The nanobody covers a surface of the YkgJ family cysteine cluster protein where helices, strands and loops meet, mixing aromatic and aliphatic side chains with several acidic ones. All structures and binding outcomes here are computed, and none has been checked by experiment.

Target sequence: MPFKCIQCGKCCKNTEMPLTMEDIRRITALGFKVDEFAIFNGYYWQLRNINGHCYFLNPKTNKCKIYPYRPIGCKIYPIIYIENIGVSVDSECPMAYTVTEKEIEEAAPILIRIIKEIEGEDEENN

Starting nanobody: EVQLLESGGGLVQPGGSLRLSCAASGFTVSDNDMSWVRQAPGKGPEWVSGIRRKGGKIYYADSVQGRFTISRDNSKNTLYLQMNSLRAEDTAVYYCARANFDRLFTPEPGSLFGSRGQGTLVTVSS

Structure prediction before any mutation:
């Protein structure tokens, strides 16, 4: 059956979720400042954590302040990437069992593109 | 096994210089994305500088730009950080880290810089 997020907030704890430049532009258009919600970790821009959770997580309700506008990686989660395996489903999400093969197939090219940007595209065709 | 061994820390006056070294074994430094990360007393880890495996593109945190220089010596499998114009706020334990992209798009805590050594202490004080 199609994946349905129950907004448990688990994936928003201690996040290292990558942000694309489109994600950053979309979220700044909502009125947030980049240096409030994002940080460069040396390799890519990621969501900033405050007290062990994503800047946008309300820790009392486990709701994301920007849920409809969340980063593409957050929309695709629990579909993830694991080195030497590839695109996979994160069993830490309680609804991971509902993810369909079609959803994985649709997400895979998006994740692969972002990974290539993170790993430095210089080597991909040399 | 993978090992990273930082050295070159010590006590130095403001305005002084130090050169940190990181001897690596179990992997090839030039095949990996390498970083320096520091942790001041009572503070969380702070990314300082990185050098990418492809082309060797180099990045610095704003706080150290123009004062610190990252480099590597592939014949010695060693990463370096030249620190000039040191300030009191540079006081920290400095770690050499190999970037870990084993799991992306997942909320796994602290994995990006989990492959690091024991650190070397830098104290900037009069």
């Amino acid at each position: 059956m199609p994946f349905k997020c129950i907004q448990c907030g688990k994936c928003c704890k201690n996040t290292e979720m990558p942000l694309t430049m489109e994600d950053i532009r979309r979220i700044t258009a909502l009125g947030f400042k980049v240096d409030e919600f994002a940080i460069f970790n040396g390799y890519y821009w990621q969501l900033r954590n405050i007290n062990g959770h994503c800047y946008f997580l309300n820790p009392k309700t486990n709701k994301c302040k920007i849920y409809p506008y969340r980063p593409i990686g957050c929309k695709i989660y629990p579909i993830i990437y694991i080195e030497n395996i590839g695109v996979s489903v994160d069993s830490e999400c309680p609804m991971a069992y509902t993810v369909t093969e079609k959803e994985i197939e649709e997400a895979a090219p998006i994740l692969i593109r972002i990974i290539k940007e993170i790993e430095g595209e210089d080597e991909e065709n040399n | 096994e993978v090992q990273l061994l930082e050295s070159g820390g010590g006590l130095v006056q403001p305005g002084g210089s130090l050169r940190l070294s990181c001897a690596a074994s179990g992997f090839t430094v030039s095949d990996n994305d390498m970083s320096w990360v520091r942790q001041a007393p009572g503070k969380g880890p702070e990314w300082v500088s990185g050098i990418r495996r492809k082309g060797g593109k180099i990045y610095y945190a704003d706080s150290v730009q123009g004062r610190f220089t990252i480099s590597r010596d592939n014949s010695k499998n060693t990463l370096y950080l030249q620190m000039n114009s040191l300030r009191a706020e540079d006081t920290a334990v400095y770690y050499c880290a190999r970037a870990n992209f084993d799991r992306l798009f997942t909320p796994e805590p602290g994995s990006l810089f989990g492959s690091r050594g024991q650190g070397t202490l830098v104290t900037v004080s009069s």

Residues are numbered sequentially along each chain, not by an antibody scheme. Every edit is made to the binder's parent sequence, meaning the best design so far.

Round 1 makes Asp33Tyr + Lys54Arg + Arg103Glu, and predicted affinity falls. In the parent sequence, Asp33 of CDR1 rests against target Tyr43, Lys54 of CDR2 meets target Glu123, and Arg103 of CDR3 lies on target Ile82 while forming a salt bridge with Asp90. The variant cannot be placed reliably, so its contacts are unknown. Glutamate at 103 could repel that aspartate, although the edits are not separated.

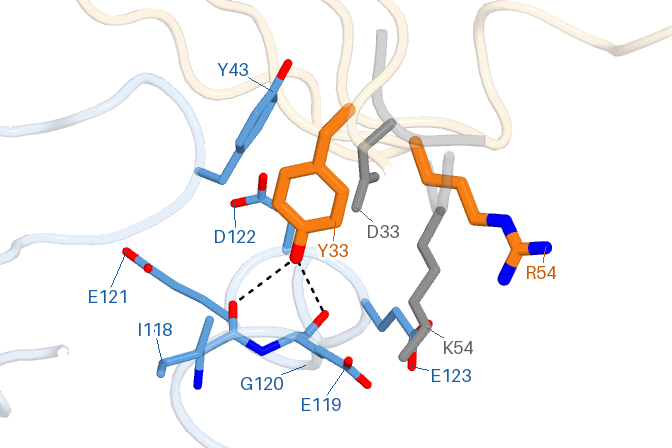
Asp33Tyr and Lys54Arg, with old side chains in gray and new ones in orange, appear with target residues in blue, including Tyr43 and Glu123. Dashes in these pictures mark polar contacts in a single prediction; the text goes by what most predictions agree on, which may be fewer bonds.

With Phe105Met + Pro107Leu in round 2, the binder is predicted to bind more weakly. Both positions are in CDR3. Phe105 occupies a hydrophobic pocket of target Met17, Pro18, Ile80, Tyr81, Leu111, Ile114 and Ile115, while Pro107 sits against target Cys11 and Tyr77. No dependable pose emerges. The replacements are still nonpolar, which suggests that shape or rigidity also matters.

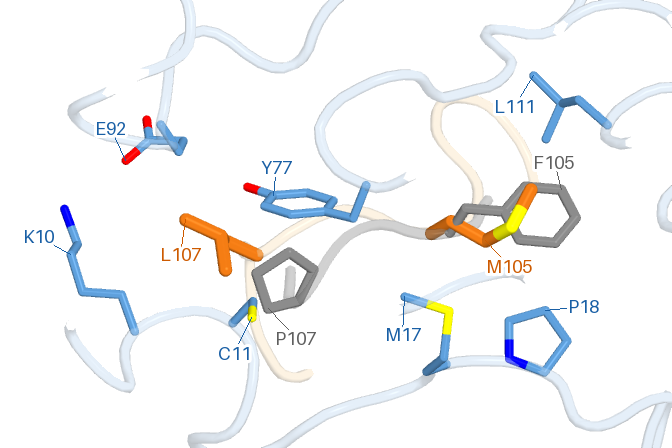
Phe105Met and Pro107Leu are shown with target Cys11, Met17, Pro18 and Tyr77.

Round 3 introduces Asp33Asn + Tyr59Asn + Leu112Phe, and predicted affinity rises sharply. Asn33 keeps the contact with target Tyr43 without the negative charge. In CDR2, Tyr59 only grazes target Gly42, and Asn59 has no lasting partner. In CDR3, Leu112 touches target Asn41 and Tyr43, whereas Phe112 also reaches Glu16 and Tyr44. Binder Leu104 gains target Tyr44, binder Phe113 shifts from target Tyr43 to Asn41, and binder Pro109 leaves target Asn14. Broader aromatic packing is a plausible cause, but no single edit can take the credit. All three enter the parent sequence.

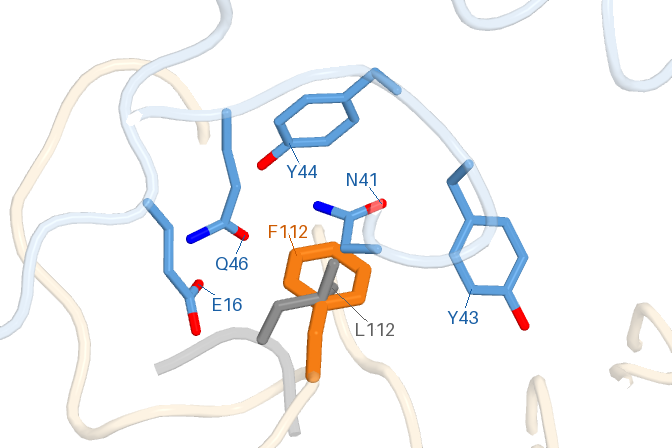
Leu112Phe is shown among target Glu16, Asn41, Tyr43 and Tyr44, with the old binder laid onto the new pose.

Round 4 tests Lys54Arg alone, and predicted affinity falls. Lysine brushes target Glu123, while arginine finds no steady partner. Binder Leu104 gains packing against target Tyr81, but binder Phe112 loses target Tyr43 and Tyr44. That distant loss may matter, since the local contacts explain little.

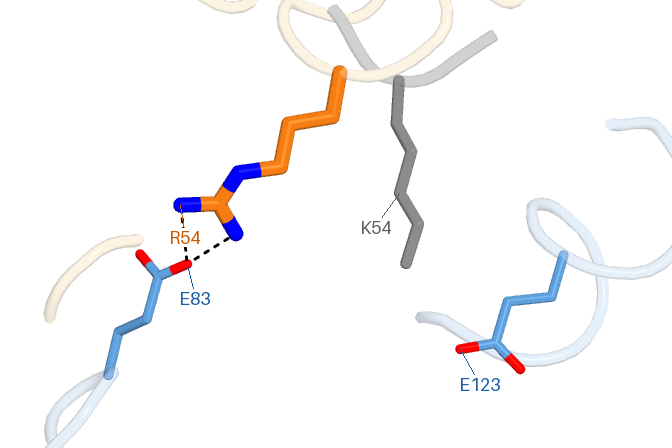
Lys54Arg is shown with target Glu83 and Glu123.

Ser35Gly + Phe105Tyr + Ser111Gly, in round 5, is predicted to bind far more weakly. Beforehand, Ser35 of CDR1 lightly touches target Tyr43, and Ser111 of CDR3 hydrogen-bonds to target Glu16 through both backbone and side chain. The variant has no trustworthy pose. Tyrosine would bring a hydroxyl into the nonpolar pocket around Phe105, a likely cost, though the glycines may contribute.

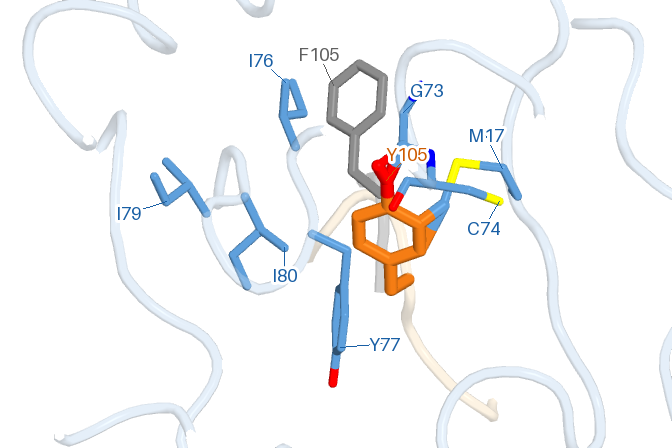
Phe105Tyr appears with target Met17, Tyr77, Ile79 and Ile80.

In round 6, Phe105Val + Glu108Lys makes predicted affinity fall steeply. Glu108 of CDR3 only skims target Asn14 and Glu16 in the parent sequence, whereas Phe105 is surrounded by its pocket. The new contacts are uncertain, but valine is probably too short to fill the space the ring leaves.

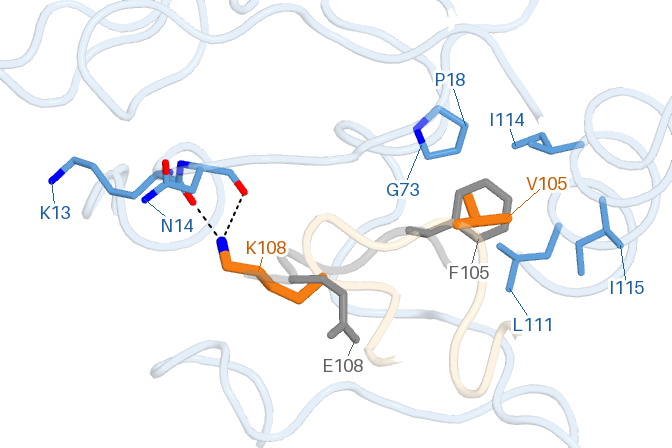
Phe105Val and Glu108Lys are shown with target Asn14, Pro18, Leu111, Ile114 and Ile115.

Round 7 makes Phe101Val + Phe113Val, and the binder is predicted to bind much more weakly. These CDR3 rings cover neighbouring target residues, Phe101 on Tyr43 and Phe113 on Ile39 and Asn41. The variant settles into no convincing pose. Short, branched valines may fail to reach this surface, or may alter the shape of CDR3.

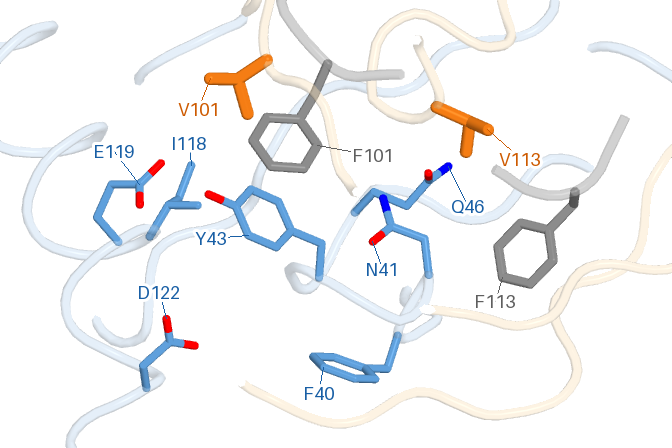
Phe101Val and Phe113Val appear with target Phe40, Asn41, Tyr43 and Gln46.

Round 8 makes Phe101Leu, and the binder is predicted to bind more tightly. Leucine keeps target Tyr43 and adds Tyr44, so it may fit against these tyrosines better than a flat ring does. Binder Leu104, Pro109 and Phe113 pick up packing with target Tyr81, Asn14 and Phe40, respectively. The gain comes despite losing the salt bridge from Arg103 to target Asp90 and the backbone hydrogen bond from Ser111 to target Glu16. Leu101 is carried forward.

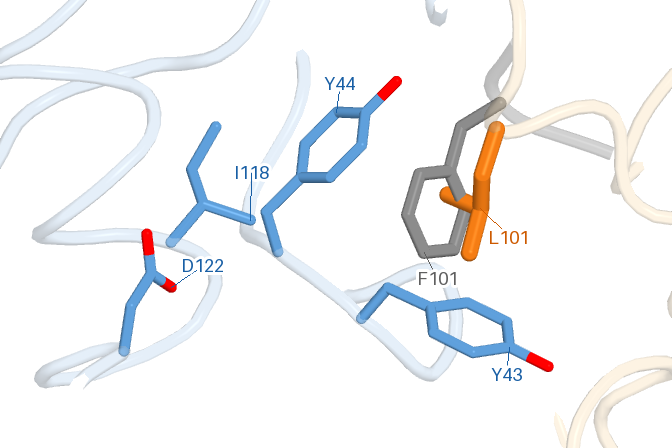
Phe101Leu is shown with target Tyr43, Tyr44, Ile118 and Asp122.

With Ser35Met + Glu108Arg in round 9, predicted affinity falls sharply. Position 35 swaps a faint contact with target Tyr43 for one with Asn41. Position 108 trades a backbone hydrogen bond to target Asn14 and packing against Glu16 for a salt bridge with Glu92. New hydrogen bonds form elsewhere, but binder Arg53 loses its salt bridge to target Glu83, and binder Phe113 leaves target Ile39 and Phe40. These losses may outweigh the gains.

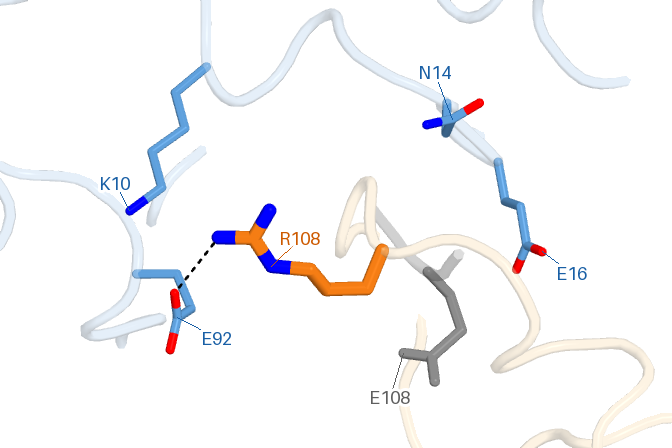
Glu108Arg appears with target Lys10, Asn14, Glu16 and Glu92.

Round 10 brings Arg52Phe + Ala99Thr + Phe113His and a large fall in predicted affinity. Arg52 of CDR2 and Ala99 of CDR3 both lie against target Tyr43 in the parent sequence, and Phe113 spans target Ile39, Phe40, Asn41 and Gln46. Without a reliable new pose, crowding around that tyrosine and poorer packing by the more polar histidine remain conjectures.

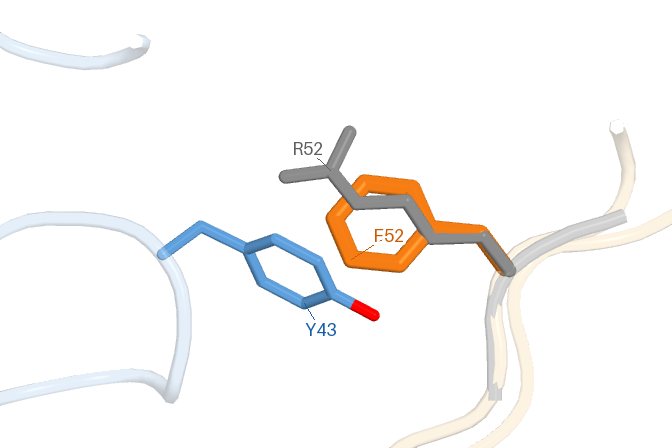
Arg52Phe is shown beside target Tyr43, with the variant laid onto the earlier design's pose.

Round 11 tests Glu108Arg alone, and predicted affinity is essentially unchanged. Arginine keeps only glancing contact with target Asn14 and Glu16, while binder Arg52 and Ser111 gain hydrogen bonds to target Ile118 and Glu16, respectively. The parent sequence stays as it is. Since this charge reversal is tolerated, the loss in round 9 points to Ser35Met, perhaps because methionine is too bulky there.

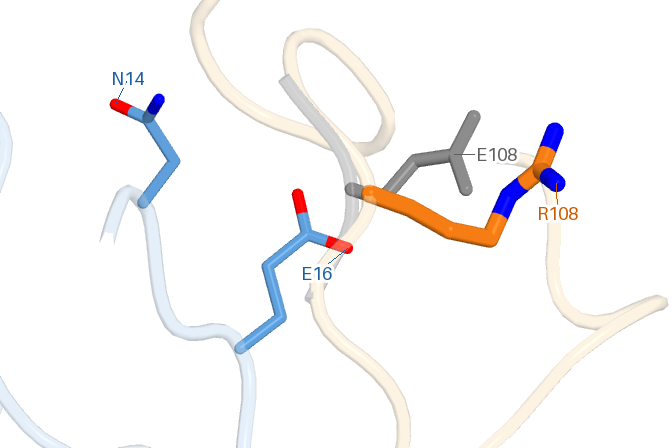
Glu108Arg is shown with target Asn14 and Glu16.

Phe105Thr + Pro107Phe, in round 12, is predicted to bind far more weakly. The variant cannot be positioned with confidence. Small, polar threonine seems a poor match for the pocket that holds Phe105, and phenylalanine at 107 replaces a compact, backbone-constraining residue against target Cys11 and Tyr77.

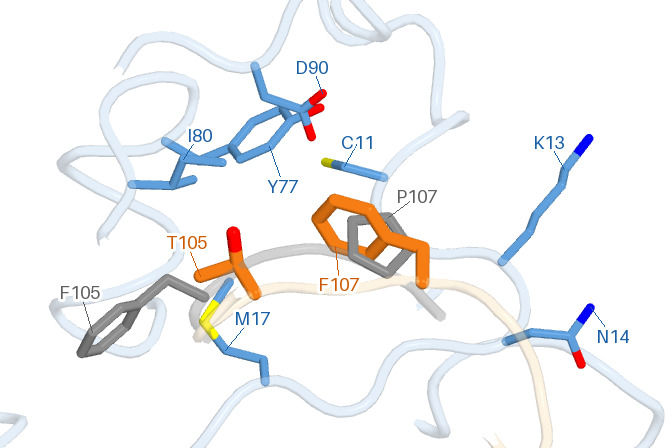
Phe105Thr and Pro107Phe appear with target Cys11, Met17, Tyr77 and Ile80.

Round 13 introduces Arg103Tyr + Ser111Ala, and predicted affinity falls. Tyr103 lies against target Ile82 just as arginine does. Ala111 lacks the hydroxyl that bonds to target Glu16 but reaches it through the backbone, and binder Phe113 loses target Phe40. These modest changes do not clearly explain the result.

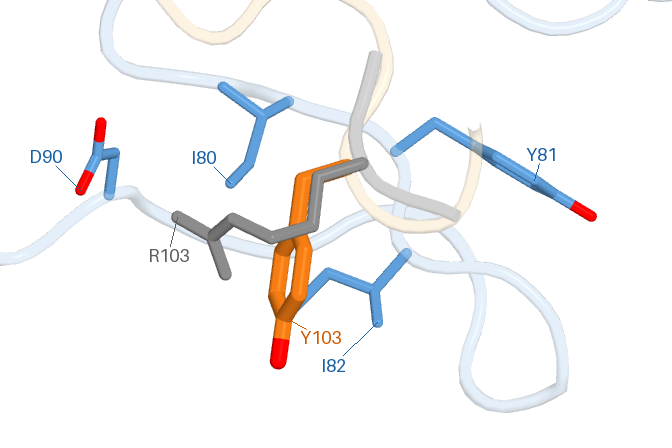
Arg103Tyr is shown with target Ile80, Tyr81, Ile82 and Asp90.

In round 14, Leu101Tyr + Asp102His + Pro107Ile makes predicted affinity fall a long way. In the parent sequence, Leu101 meets target Tyr43 and Tyr44, Pro107 meets target Cys11 and Tyr77, and Asp102 of CDR3 pairs its backbone with that of target Glu83 despite their like charges. No credible pose results. Any relief of that repulsion is apparently outweighed, possibly by added bulk or the loss of proline.

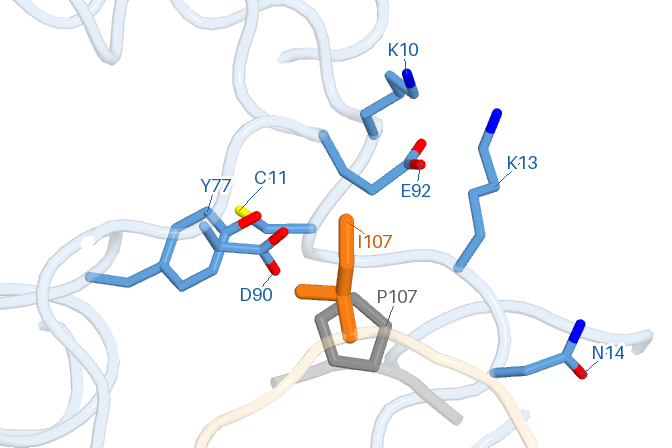
Pro107Ile appears with target Cys11, Asn14, Tyr77 and Asp90.

Round 15 makes Leu104Trp + Glu108His + Phe112Tyr, all in CDR3, and the binder is predicted to bind much more weakly. Trp104 keeps the backbone bond to target Tyr81 and exchanges Tyr44 for Tyr43, Ile115, Ile118 and Glu119. His108 moves from target Asn14 and Glu16 to Lys13 and Glu92. Tyr112 hydrogen-bonds to target Asn41 but gives up Glu16 and Tyr44. Binder Phe105 also loses target Tyr81, and binder Arg53 its salt bridge to target Glu83. The larger side chains may win new contacts by displacing better ones.

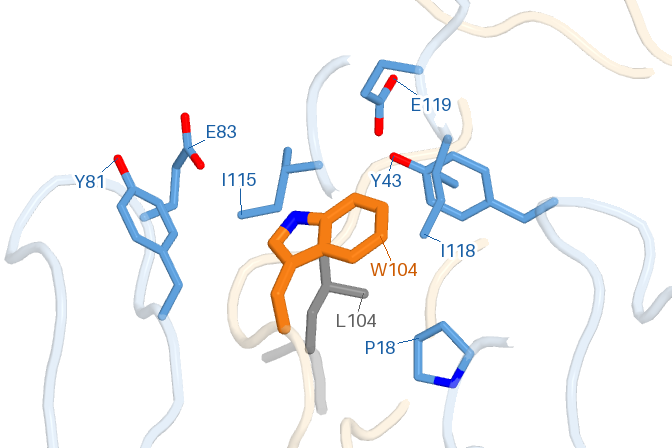
Leu104Trp is shown with target Tyr43, Tyr81, Ile115, Ile118 and Glu119.

With Lys54Arg + Thr106Ile + Phe113Tyr in round 16, predicted affinity falls. Position 54 has no stable partner before or after. In CDR3, Ile106 retains target Ile80 but cannot make threonine's hydrogen bond to Asp90. Tyr113 bonds to the backbone of target Asn41 while leaving Ile39, Phe40 and Gln46. Either loss could contribute, amid several shifts elsewhere.

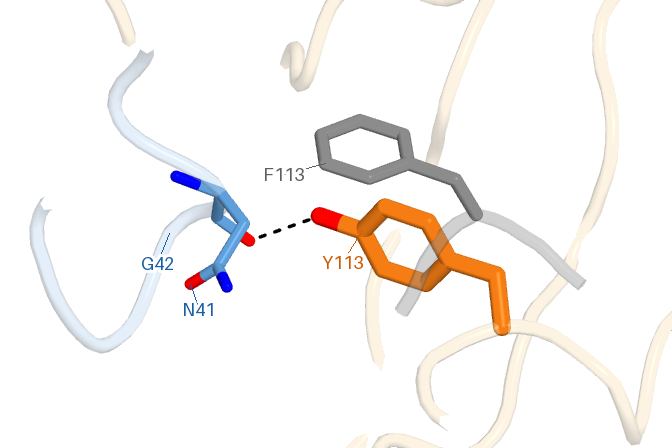
Phe113Tyr is shown with target Asn41 and Gly42, with the old binder laid onto the new pose.

With Lys54Arg + Ser111Gly in round 17, predicted affinity rises. Unlike the unengaged lysine, Arg54 lightly touches target Glu83, Glu119 and Glu121. Gly111 loses serine's hydrogen bond to target Glu16, but the backbone of binder Gly110 takes up that partner, while binder Glu108 and Pro109 release target Asn14. Glycine may let the loop settle differently, and arginine may benefit from the acidic surroundings. Lys54Arg alone is unfavorable in round 4, which hints at the glycine or the pairing, but that test uses a different parent sequence. Both edits are kept.

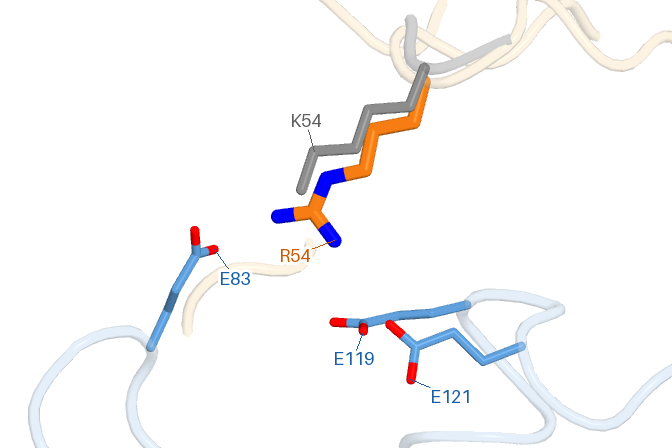
Lys54Arg is shown with target Glu83, Glu119 and Glu121, with the old binder laid onto the new pose.

The best design overall carries Asp33Asn + Lys54Arg + Tyr59Asn + Phe101Leu + Ser111Gly + Leu112Phe. It is predicted to bind far more tightly than the start, with moderate confidence in the modelled interface.

Final nanobody: EVQLLESGGGLVQPGGSLRLSCAASGFTVSDNNMSWVRQAPGKGPEWVSGIRRRGGKINYADSVQGRFTISRDNSKNTLYLQMNSLRAEDTAVYYCARANLDRLFTPEPGGFFGSRGQGTLVTVSS

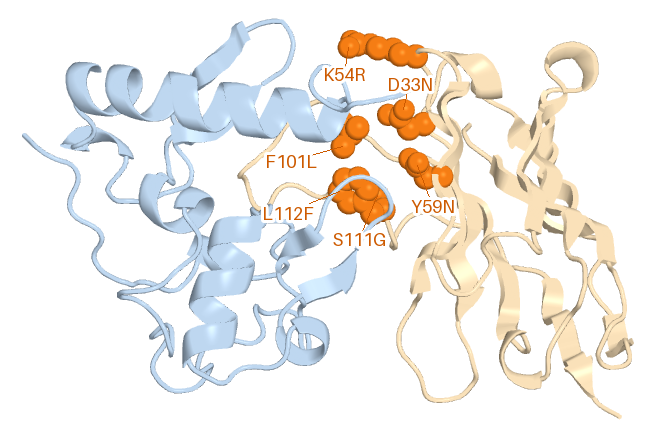
The whole final complex shows the target in pale blue and the binder in pale orange, with side chains that differ from the start as orange spheres.

The predictions favor a binder whose CDR3 carries most of the interface. Phe105 fills the target's hydrophobic pocket, and Pro107 sits against target Cys11 and Tyr77. Every variant replacing either lacks a reliable pose, although each contains more than one edit. Nearby, the favored designs keep backbone bonds from Asp102 and Leu104 to target Glu83 and Tyr81, and a hydrogen bond from Thr106 to target Asp90.

Along the target stretch from Ile39 to Tyr44, the predictions favor fitted nonpolar side chains: leucine at binder position 101, the only improvement isolated to one edit, together with Leu104, Phe112, Phe113 and framework Trp47. Small residues at binder positions 35 and 99 appear to suit the space beside target Tyr43. Position 108 accepts glutamate or arginine, and glycine at 111 is compatible with reaching target Glu16 through the neighbouring backbone. The changes to avoid, on evidence from combined edits, are added bulk at 35 or 104, small side chains at 105, and tyrosine in place of phenylalanine at 105, 112 or 113. A new salt bridge or hydrogen bond is not enough to raise predicted affinity when it comes at the cost of this packing.